# Tuning an antibody against a DUF5348 protein

The starting design is a 225-residue antibody Fv whose heavy and light chains sit across loops and neighboring strands of a DUF5348 domain-containing protein from Eubacteriales. Nothing was assayed: all structures and binding effects here are computed predictions.

Target: MKIGFLQKREDGRFELQDENGNYITYFTSGEPIEIFVEGYGWVTGRVEYSDNYGGYYFYNSEGRHRSLYNGIKARCN

Starting design: VH: EVQLVESGGGLVQPGGSLRLSCAASGYTFSSRSINWVRQAPGKGLEWMGWISTRYGKAIYADSVKGRFTFSLDTSKSTAYLQMNSLRAEDTAVYYCARPTDWLPLAYWGQGTLVTVSS VL: DIQMTQSPSSLSASVGDRVTITCKASQNVYFDVAWYQQKPGKAPKALIYSASKRLSGVPYRFSGSGSGTDFTLTISSLQPEDFATYYCQQSFEWVDTFGQGTKVEIK

This is the structural model for those sequences.
Amino acid sequence: MKIGFLQKREDGRFELQDENGNYITYFTSGEPIEIFVEGYGWVTGRVEYSDNYGGYYFYNSEGRHRSLYNGIKARCN
Amino acid sequence: EVQLVESGGGLVQPGGSLRLSCAASGYTFSSRSINWVRQAPGKGLEWMGWISTRYGKAIYADSVKGRFTFSLDTSKSTAYLQMNSLRAEDTAVYYCARPTDWLPLAYWGQGTLVTVSS
Amino acid sequence: DIQMTQSPSSLSASVGDRVTITCKASQNVYFDVAWYQQKPGKAPKALIYSASKRLSGVPYRFSGSGSGTDFTLTISSLQPEDFATYYCQQSFEWVDTFGQGTKVEIK
């Protein structure tokens, strides 16, 4: 389980960085991700692409889709 | 056809309790969260929170946290809103709503009126 | 929490007028704004999602714009059936917040 913080790349994709800013991995469409929601905990989803969100976004299977942005705490395998 | 139907509203005294139901049909119940929204007479919409229909975990708005609880009966495709320690300011029409992929409150029920009065 | 401030709180306009309703977020909510129409005695009905995307079946006279903190709903040529209250809603965080509403009255 890799844990870190999202950082948007020049190409619009997000990468996972550790707390020192070191690269861990990146995400593209269909890849599983969990994001940490303050007051709730970890939410399971995947990265998807849509113009509705201006690019890559968080897809949640219960319809709790959200924009991705820099500094989101995330984890993946 | 997706339908949400609220029920259980009525007149209740201050300090009392009431349970509302949101019966869902026309889709797989565990595939979408359920949101609760209320509207006091002549006032705007107030989001109250949502519950995961897959995991049963909820987020509550500060205004209702501690007094109100969301729950589910997945065998009946139904969400519940348990309201305790009711106050006059809880008088409102109560809606349940569910999202689509792009819209958090896409489908709404007709609402059920709760009146808190002596 | 993110606050959504709508203006005006109410307005009166004639059929055919251009009507503009604005919504200001207390912080950046990117494109995560929806607009709803509510007629008396009815549940709200969604019009616009992702700030500017019109739902299927919504008349083209309804348009949304904006990103970040400033958002606008425009009715290009007001019709009698557009008498309603309109709400913006942010969904950027997992706590959804409505604006206070704008009541549109037809003269």

Numbering is sequential along each chain. The heavy chain hydrogen-bonds to target S61 and E62 and leans against Y40. The light chain meets target N52, R64, R66, S67 and Y69. Each variant is compared with the parent sequence, the best design so far.

## Light F92L

Light F92, in CDR-L3, rests against target Y69. Is leucine here predicted to be deleterious to binding?

Result: No, it is predicted to be advantageous and joins the parent sequence. Leucine keeps the Y69 contact and adds a backbone hydrogen bond to target R66, while light D32 settles against target S67. The smaller hydrophobic side chain may let the loop seat better.

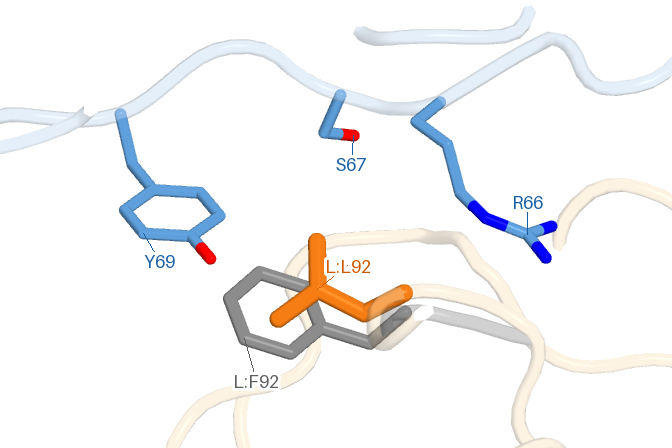
Light F92L beside target R66, S67 and Y69, with the old side chain gray, the new one orange and the target blue. Here and below, any dashes link polar atoms that lie close in one sampled model; only those that persist from model to model count as bonds in the text.

## Light L92Y

Light L92 now touches target Y69 and bonds to R66 through its backbone. Assume tyrosine takes its place. Is binding predicted to drop?

Result: Yes, it is predicted to drop, so leucine stays. Tyrosine preserves both interactions, but light D32 loses its packing against target S67. A bulky ring seems to fit less well here.

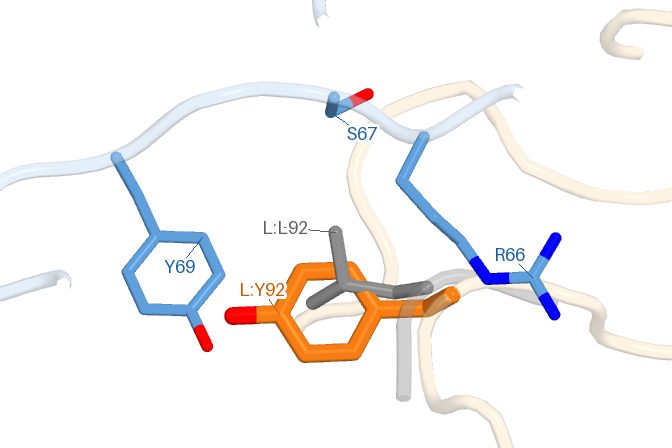
Light L92Y with target R66, S67 and Y69.

## Light L92Q

Glutamine puts a polar amide where light L92 meets target Y69. Is this expected to enhance or reduce affinity?

Result: It is expected to reduce it, and leucine is retained. Glutamine still reaches Y69, but the backbone bond to target R66 disappears. Avoiding a ring is apparently not enough, and leucine's hydrophobicity or shape probably matters too.

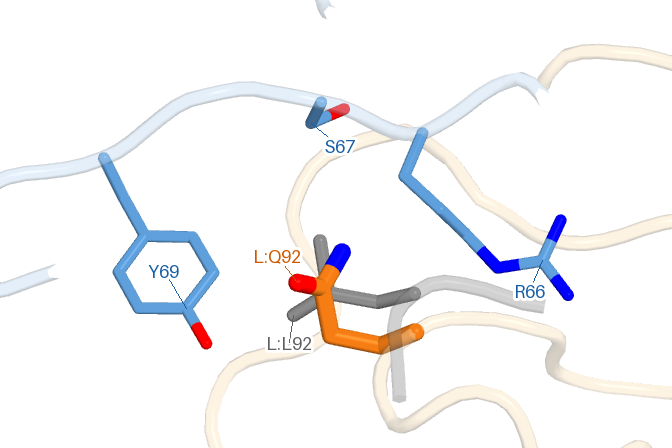
Light L92Q with target R66, S67 and Y69.

## Light Y30W

In the parent sequence, light Y30 of CDR-L1 lies against target S67 and Y69. Is tryptophan predicted to be deleterious?

Result: Yes, it is modelled as deleterious, and tyrosine stays. The larger ring touches the same residues, and heavy R54 even gains a backbone bond to target E62. These contacts do not explain the decline.

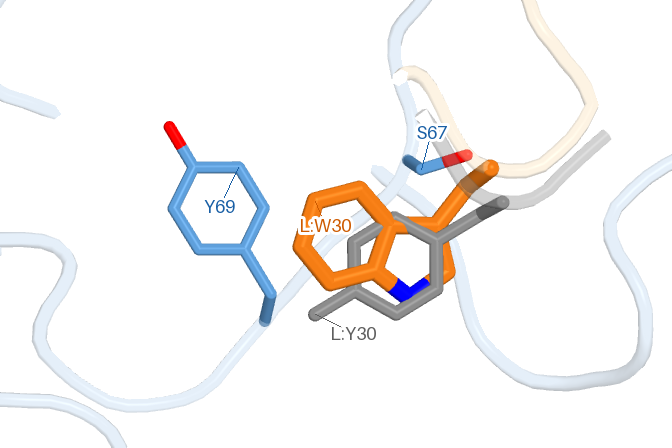
Light Y30W with target S67 and Y69.

## Light Y49F + S91I + L92V

Light framework residue Y49 grazes target N52. In CDR-L3, light S91 and L92 make backbone bonds to target R66, and L92 also contacts Y69. With all three substitutions, is binding predicted to fall?

Result: Yes, it is predicted to fall, and none is kept. Light F49 meets N52 more fully and I91 keeps its bond, but V92 retains only the Y69 contact. Light Y30, F31 and D32 also lose packing contacts. Adjacent beta-branched residues may disturb the light chain's fit, though no substitution can be singled out.

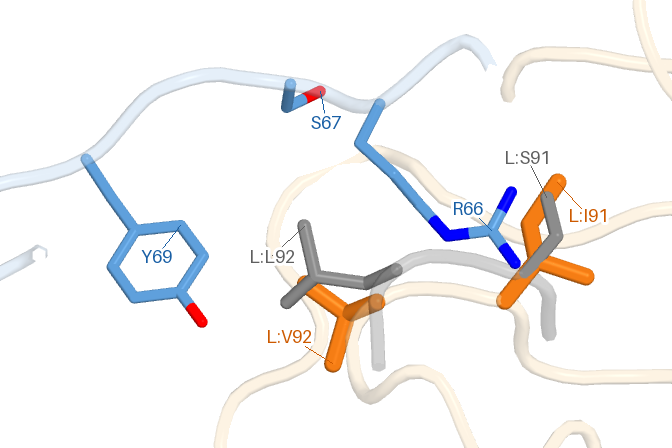
Light S91I + L92V with target R66, S67 and Y69.

## Light S50T

Light S50, in CDR-L2, sits against target N52. Is threonine expected to be affinity-enhancing or affinity-reducing?

Result: It is expected to be strongly enhancing and enters the parent sequence. Threonine contacts target Y53 as well as N52. Its extra methyl group plausibly fills a small space beside this helical segment without sacrificing the hydroxyl.

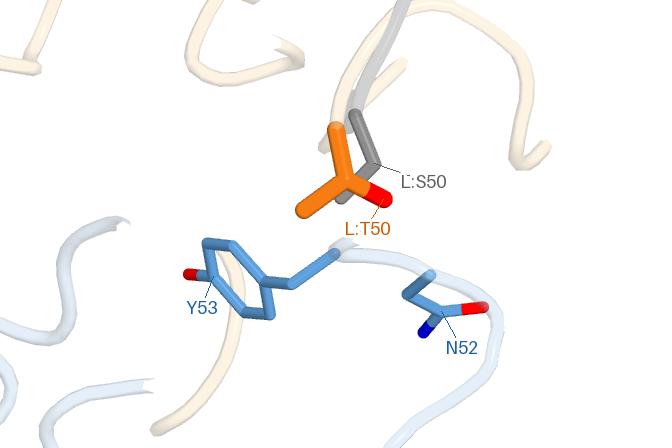
Light S50T with target N52 and Y53.

## Heavy S52V + heavy W102H + light K53W

Heavy S52 in CDR-H2 hydrogen-bonds to target E62. Heavy W102 in CDR-H3 covers target S50, N52, Y53 and Y57, and light K53 in CDR-L2 touches N52. Is this combination predicted to harm binding?

Result: Yes, it is predicted to be harmful, so the parent sequence stands. Valine touches E62 without bonding, histidine keeps only Y53 and Y57, and the new tryptophan still meets N52. Light T50 gains a hydrogen bond to N52, but heavy N35 and R54 lose theirs to target R64 and S61. Removing the serine hydroxyl is one possible cause among several.

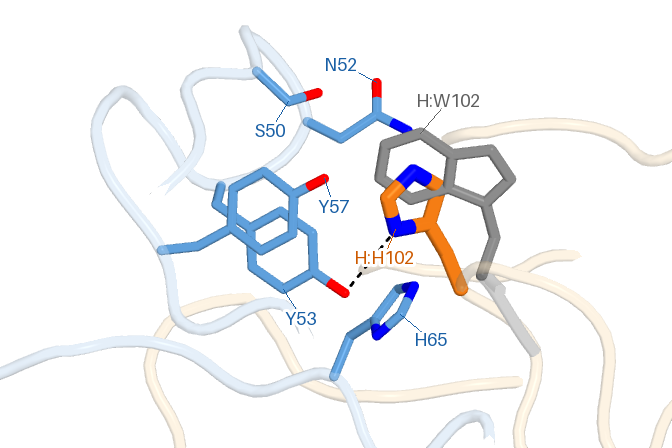
Heavy W102H with target S50, N52, Y53, Y57 and H65.

## Heavy S52T + heavy T100S + light Y49F

Heavy S52 bonds to target E62, whereas heavy T100 in CDR-H3 and light Y49 only brush target G63 and N52, respectively. Suppose these conservative substitutions are made together. Is binding predicted to drop?

Result: Yes, a drop is predicted, and the set is discarded. Heavy S100 and light F49 remain peripheral. Heavy T52 touches E62 without the hydrogen bond, and heavy R54 loses its bond to target S61, although heavy S33 gains a backbone bond to E62. Threonine's methyl may misalign its hydroxyl, but this variant does not isolate that effect.

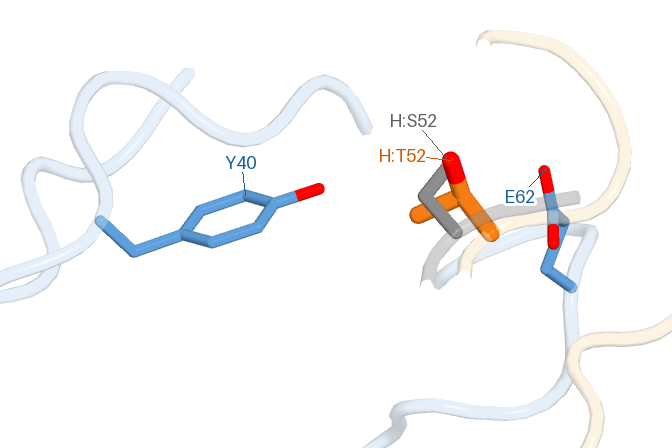
Heavy S52T with target Y40 and E62.

## Heavy S52Q

Here only heavy S52, the hydrogen-bond partner of target E62, changes. Should the longer glutamine be expected to enhance or reduce affinity?

Result: A reduction is expected, so serine stays. Glutamine bonds to target Y40 and merely rests against E62. Again heavy S33 gains a backbone bond while heavy R54 loses its bond to target S61. The site seems to need serine's short reach as well as its polarity.

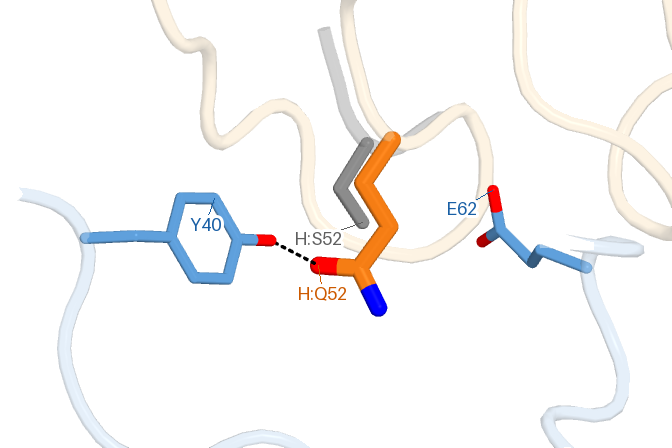
Heavy S52Q with target Y40 and E62.

## Light F31Y

Light F31, in CDR-L1, lies over target Y53 and G54. Is adding a hydroxyl to its ring predicted to be deleterious?

Result: No, it is predicted to be neutral, and the parent sequence keeps phenylalanine. Tyrosine makes the same contacts, suggesting that the hydroxyl adds little to the shared ring.

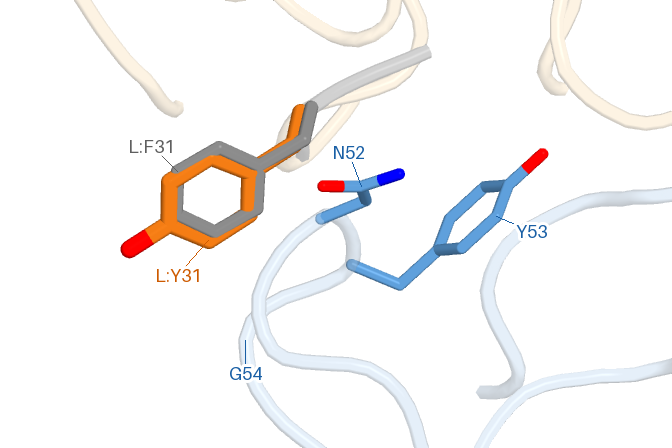
Light F31Y with target N52, Y53 and G54.

## Heavy W102P

Heavy W102 spans target S50, N52, Y53 and Y57. Assume proline replaces it. Is binding predicted to weaken?

Result: No, it is predicted to stay about level, and the variant is not adopted. Proline gives up those contacts and only skims target H65, while heavy D101 trades its backbone bond to H65 for another hydrogen bond to that residue. The tryptophan may contribute less than its size suggests, or proline's rigidity may compensate.

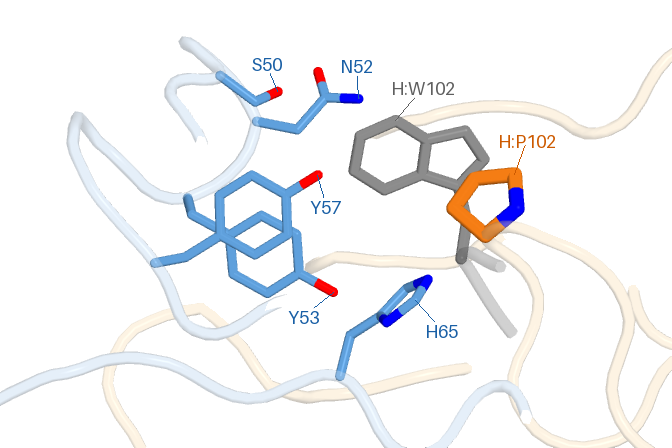
Heavy W102P with target S50, N52, Y53, Y57 and H65.

## Light T50K

Light T50 nestles against target N52 and Y53. Is lysine expected to raise or lower affinity?

Result: It is expected to lower it, so threonine remains. Lysine touches both residues, but heavy R32 and D101 lose hydrogen bonds to target S61 and H65, and light Y30 loses its packing against target S67. A long, charged side chain may shift the whole Fv where a compact one fits.

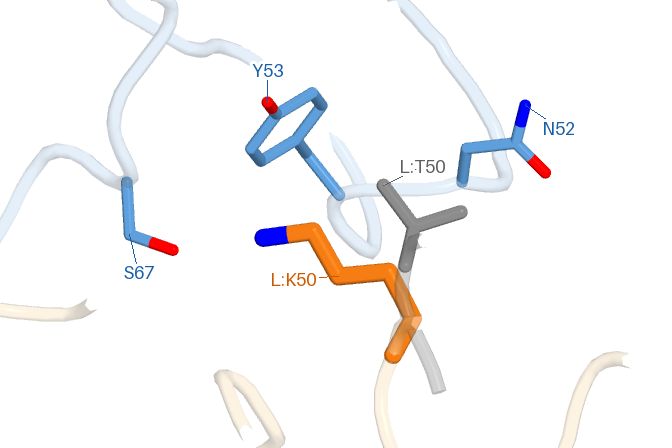
Light T50K with target N52, Y53 and S67.

## Heavy S33A

Heavy S33, in CDR-H1, shares a backbone-to-backbone hydrogen bond with target E62. Is alanine predicted to be deleterious?

Result: No, the computed effect is about neutral, and serine is retained. The bond survives, presumably because it does not use the side chain.

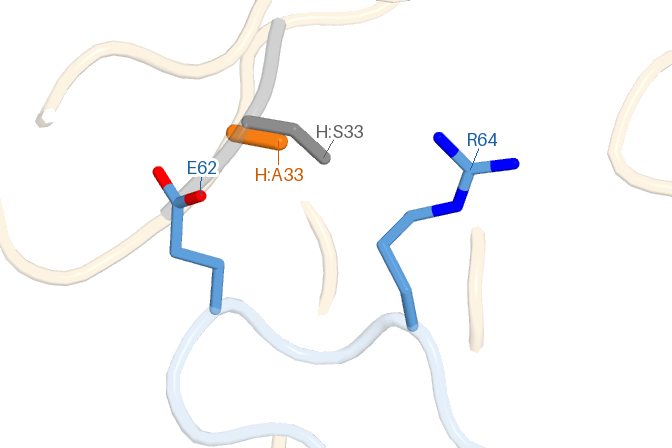
Heavy S33A with target E62 and R64.

## Heavy I59L + light K53N + light D96F

Heavy I59 in CDR-H2 contacts target Y40, light K53 touches target N52, and light D96 in CDR-L3 forms a salt bridge with target R64. If all three are replaced, is binding predicted to drop?

Result: No, it is predicted to rise, and all three are carried forward. Leucine still meets Y40, asparagine hydrogen-bonds to N52, and phenylalanine lies against R64. That arginine gains a backbone hydrogen bond with light W94 and loses its bond to heavy N35. Aromatic rings can pair well with arginine, which may offset the lost salt bridge, but the credit belongs to the set.

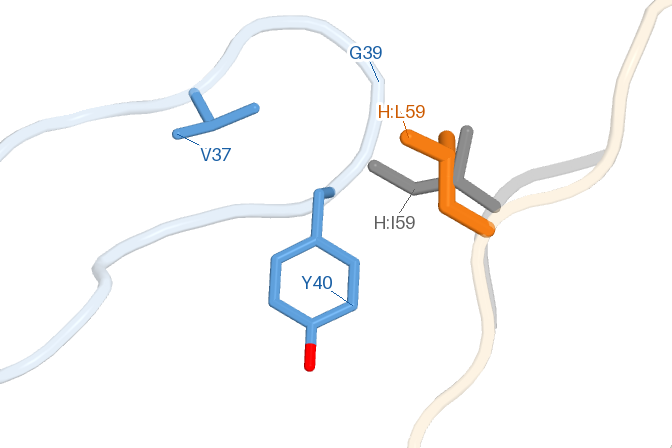
Heavy I59L with target V37, G39 and Y40.

## Heavy S52Y

In the new parent sequence, heavy S52 still bonds to target E62. Is tyrosine expected to be affinity-enhancing or affinity-reducing?

Result: It is expected to be reducing, and serine stays. Tyrosine bonds to target S61 instead and presses against E62, which loses its backbone bond with heavy T53. Contacts also shift around heavy W102 and light W94. The ring probably crowds a site suited to serine.

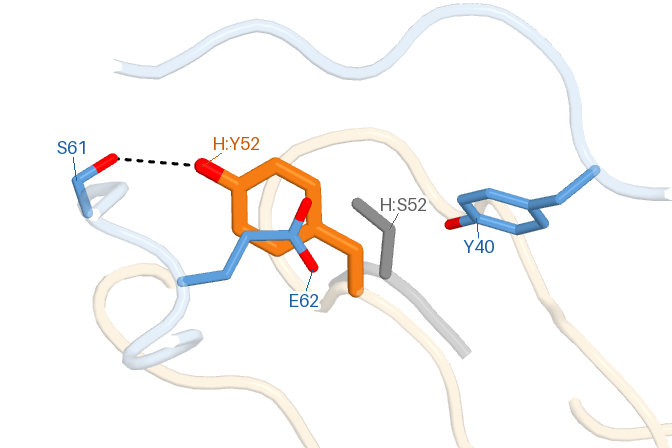
Heavy S52Y with target Y40, S61 and E62.

## The final design

The best design combines heavy I59L with light S50T + K53N + F92L + D96F. It is predicted to bind far better than the starting design, and its interface is modelled with confidence.

Final sequence: VH: EVQLVESGGGLVQPGGSLRLSCAASGYTFSSRSINWVRQAPGKGLEWMGWISTRYGKALYADSVKGRFTFSLDTSKSTAYLQMNSLRAEDTAVYYCARPTDWLPLAYWGQGTLVTVSS VL: DIQMTQSPSSLSASVGDRVTITCKASQNVYFDVAWYQQKPGKAPKALIYTASNRLSGVPYRFSGSGSGTDFTLTISSLQPEDFATYYCQQSLEWVFTFGQGTKVEIK

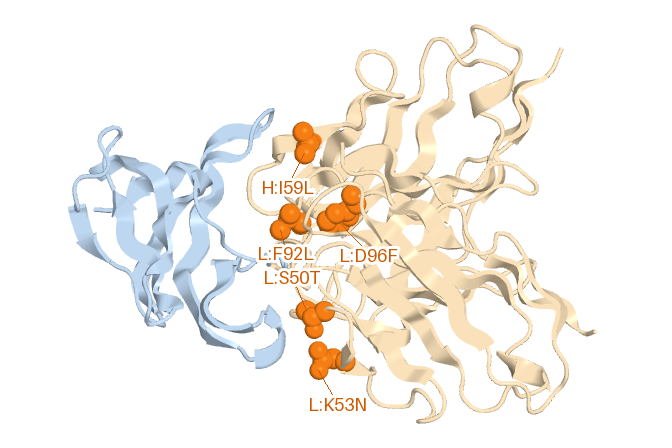
The final complex, with the target pale blue, the binder pale orange and side chains that differ from the start as orange spheres.

## What this target wants

The predictions favor compact, well-fitted side chains at three positions. Threonine at light 50, against target N52 and Y53, gives the largest gain. Leucine at light 92, against target Y69, outperforms phenylalanine, tyrosine and glutamine. Serine at heavy 52 hydrogen-bonds to target E62, and every variant replacing it fares worse.

They also favor, as a group, leucine at heavy 59 beside target Y40, asparagine at light 53 bonding to target N52, and phenylalanine at light 96 against target R64. Heavy W50 and light W94 provide further aromatic contact with R64, though neither is varied. Light F31Y, heavy S33A and heavy W102P appear tolerated.

For predicted binding, avoid enlarging heavy 52, placing a ring or polar amide at light 92, or using lysine at light 50 or tryptophan at light 30.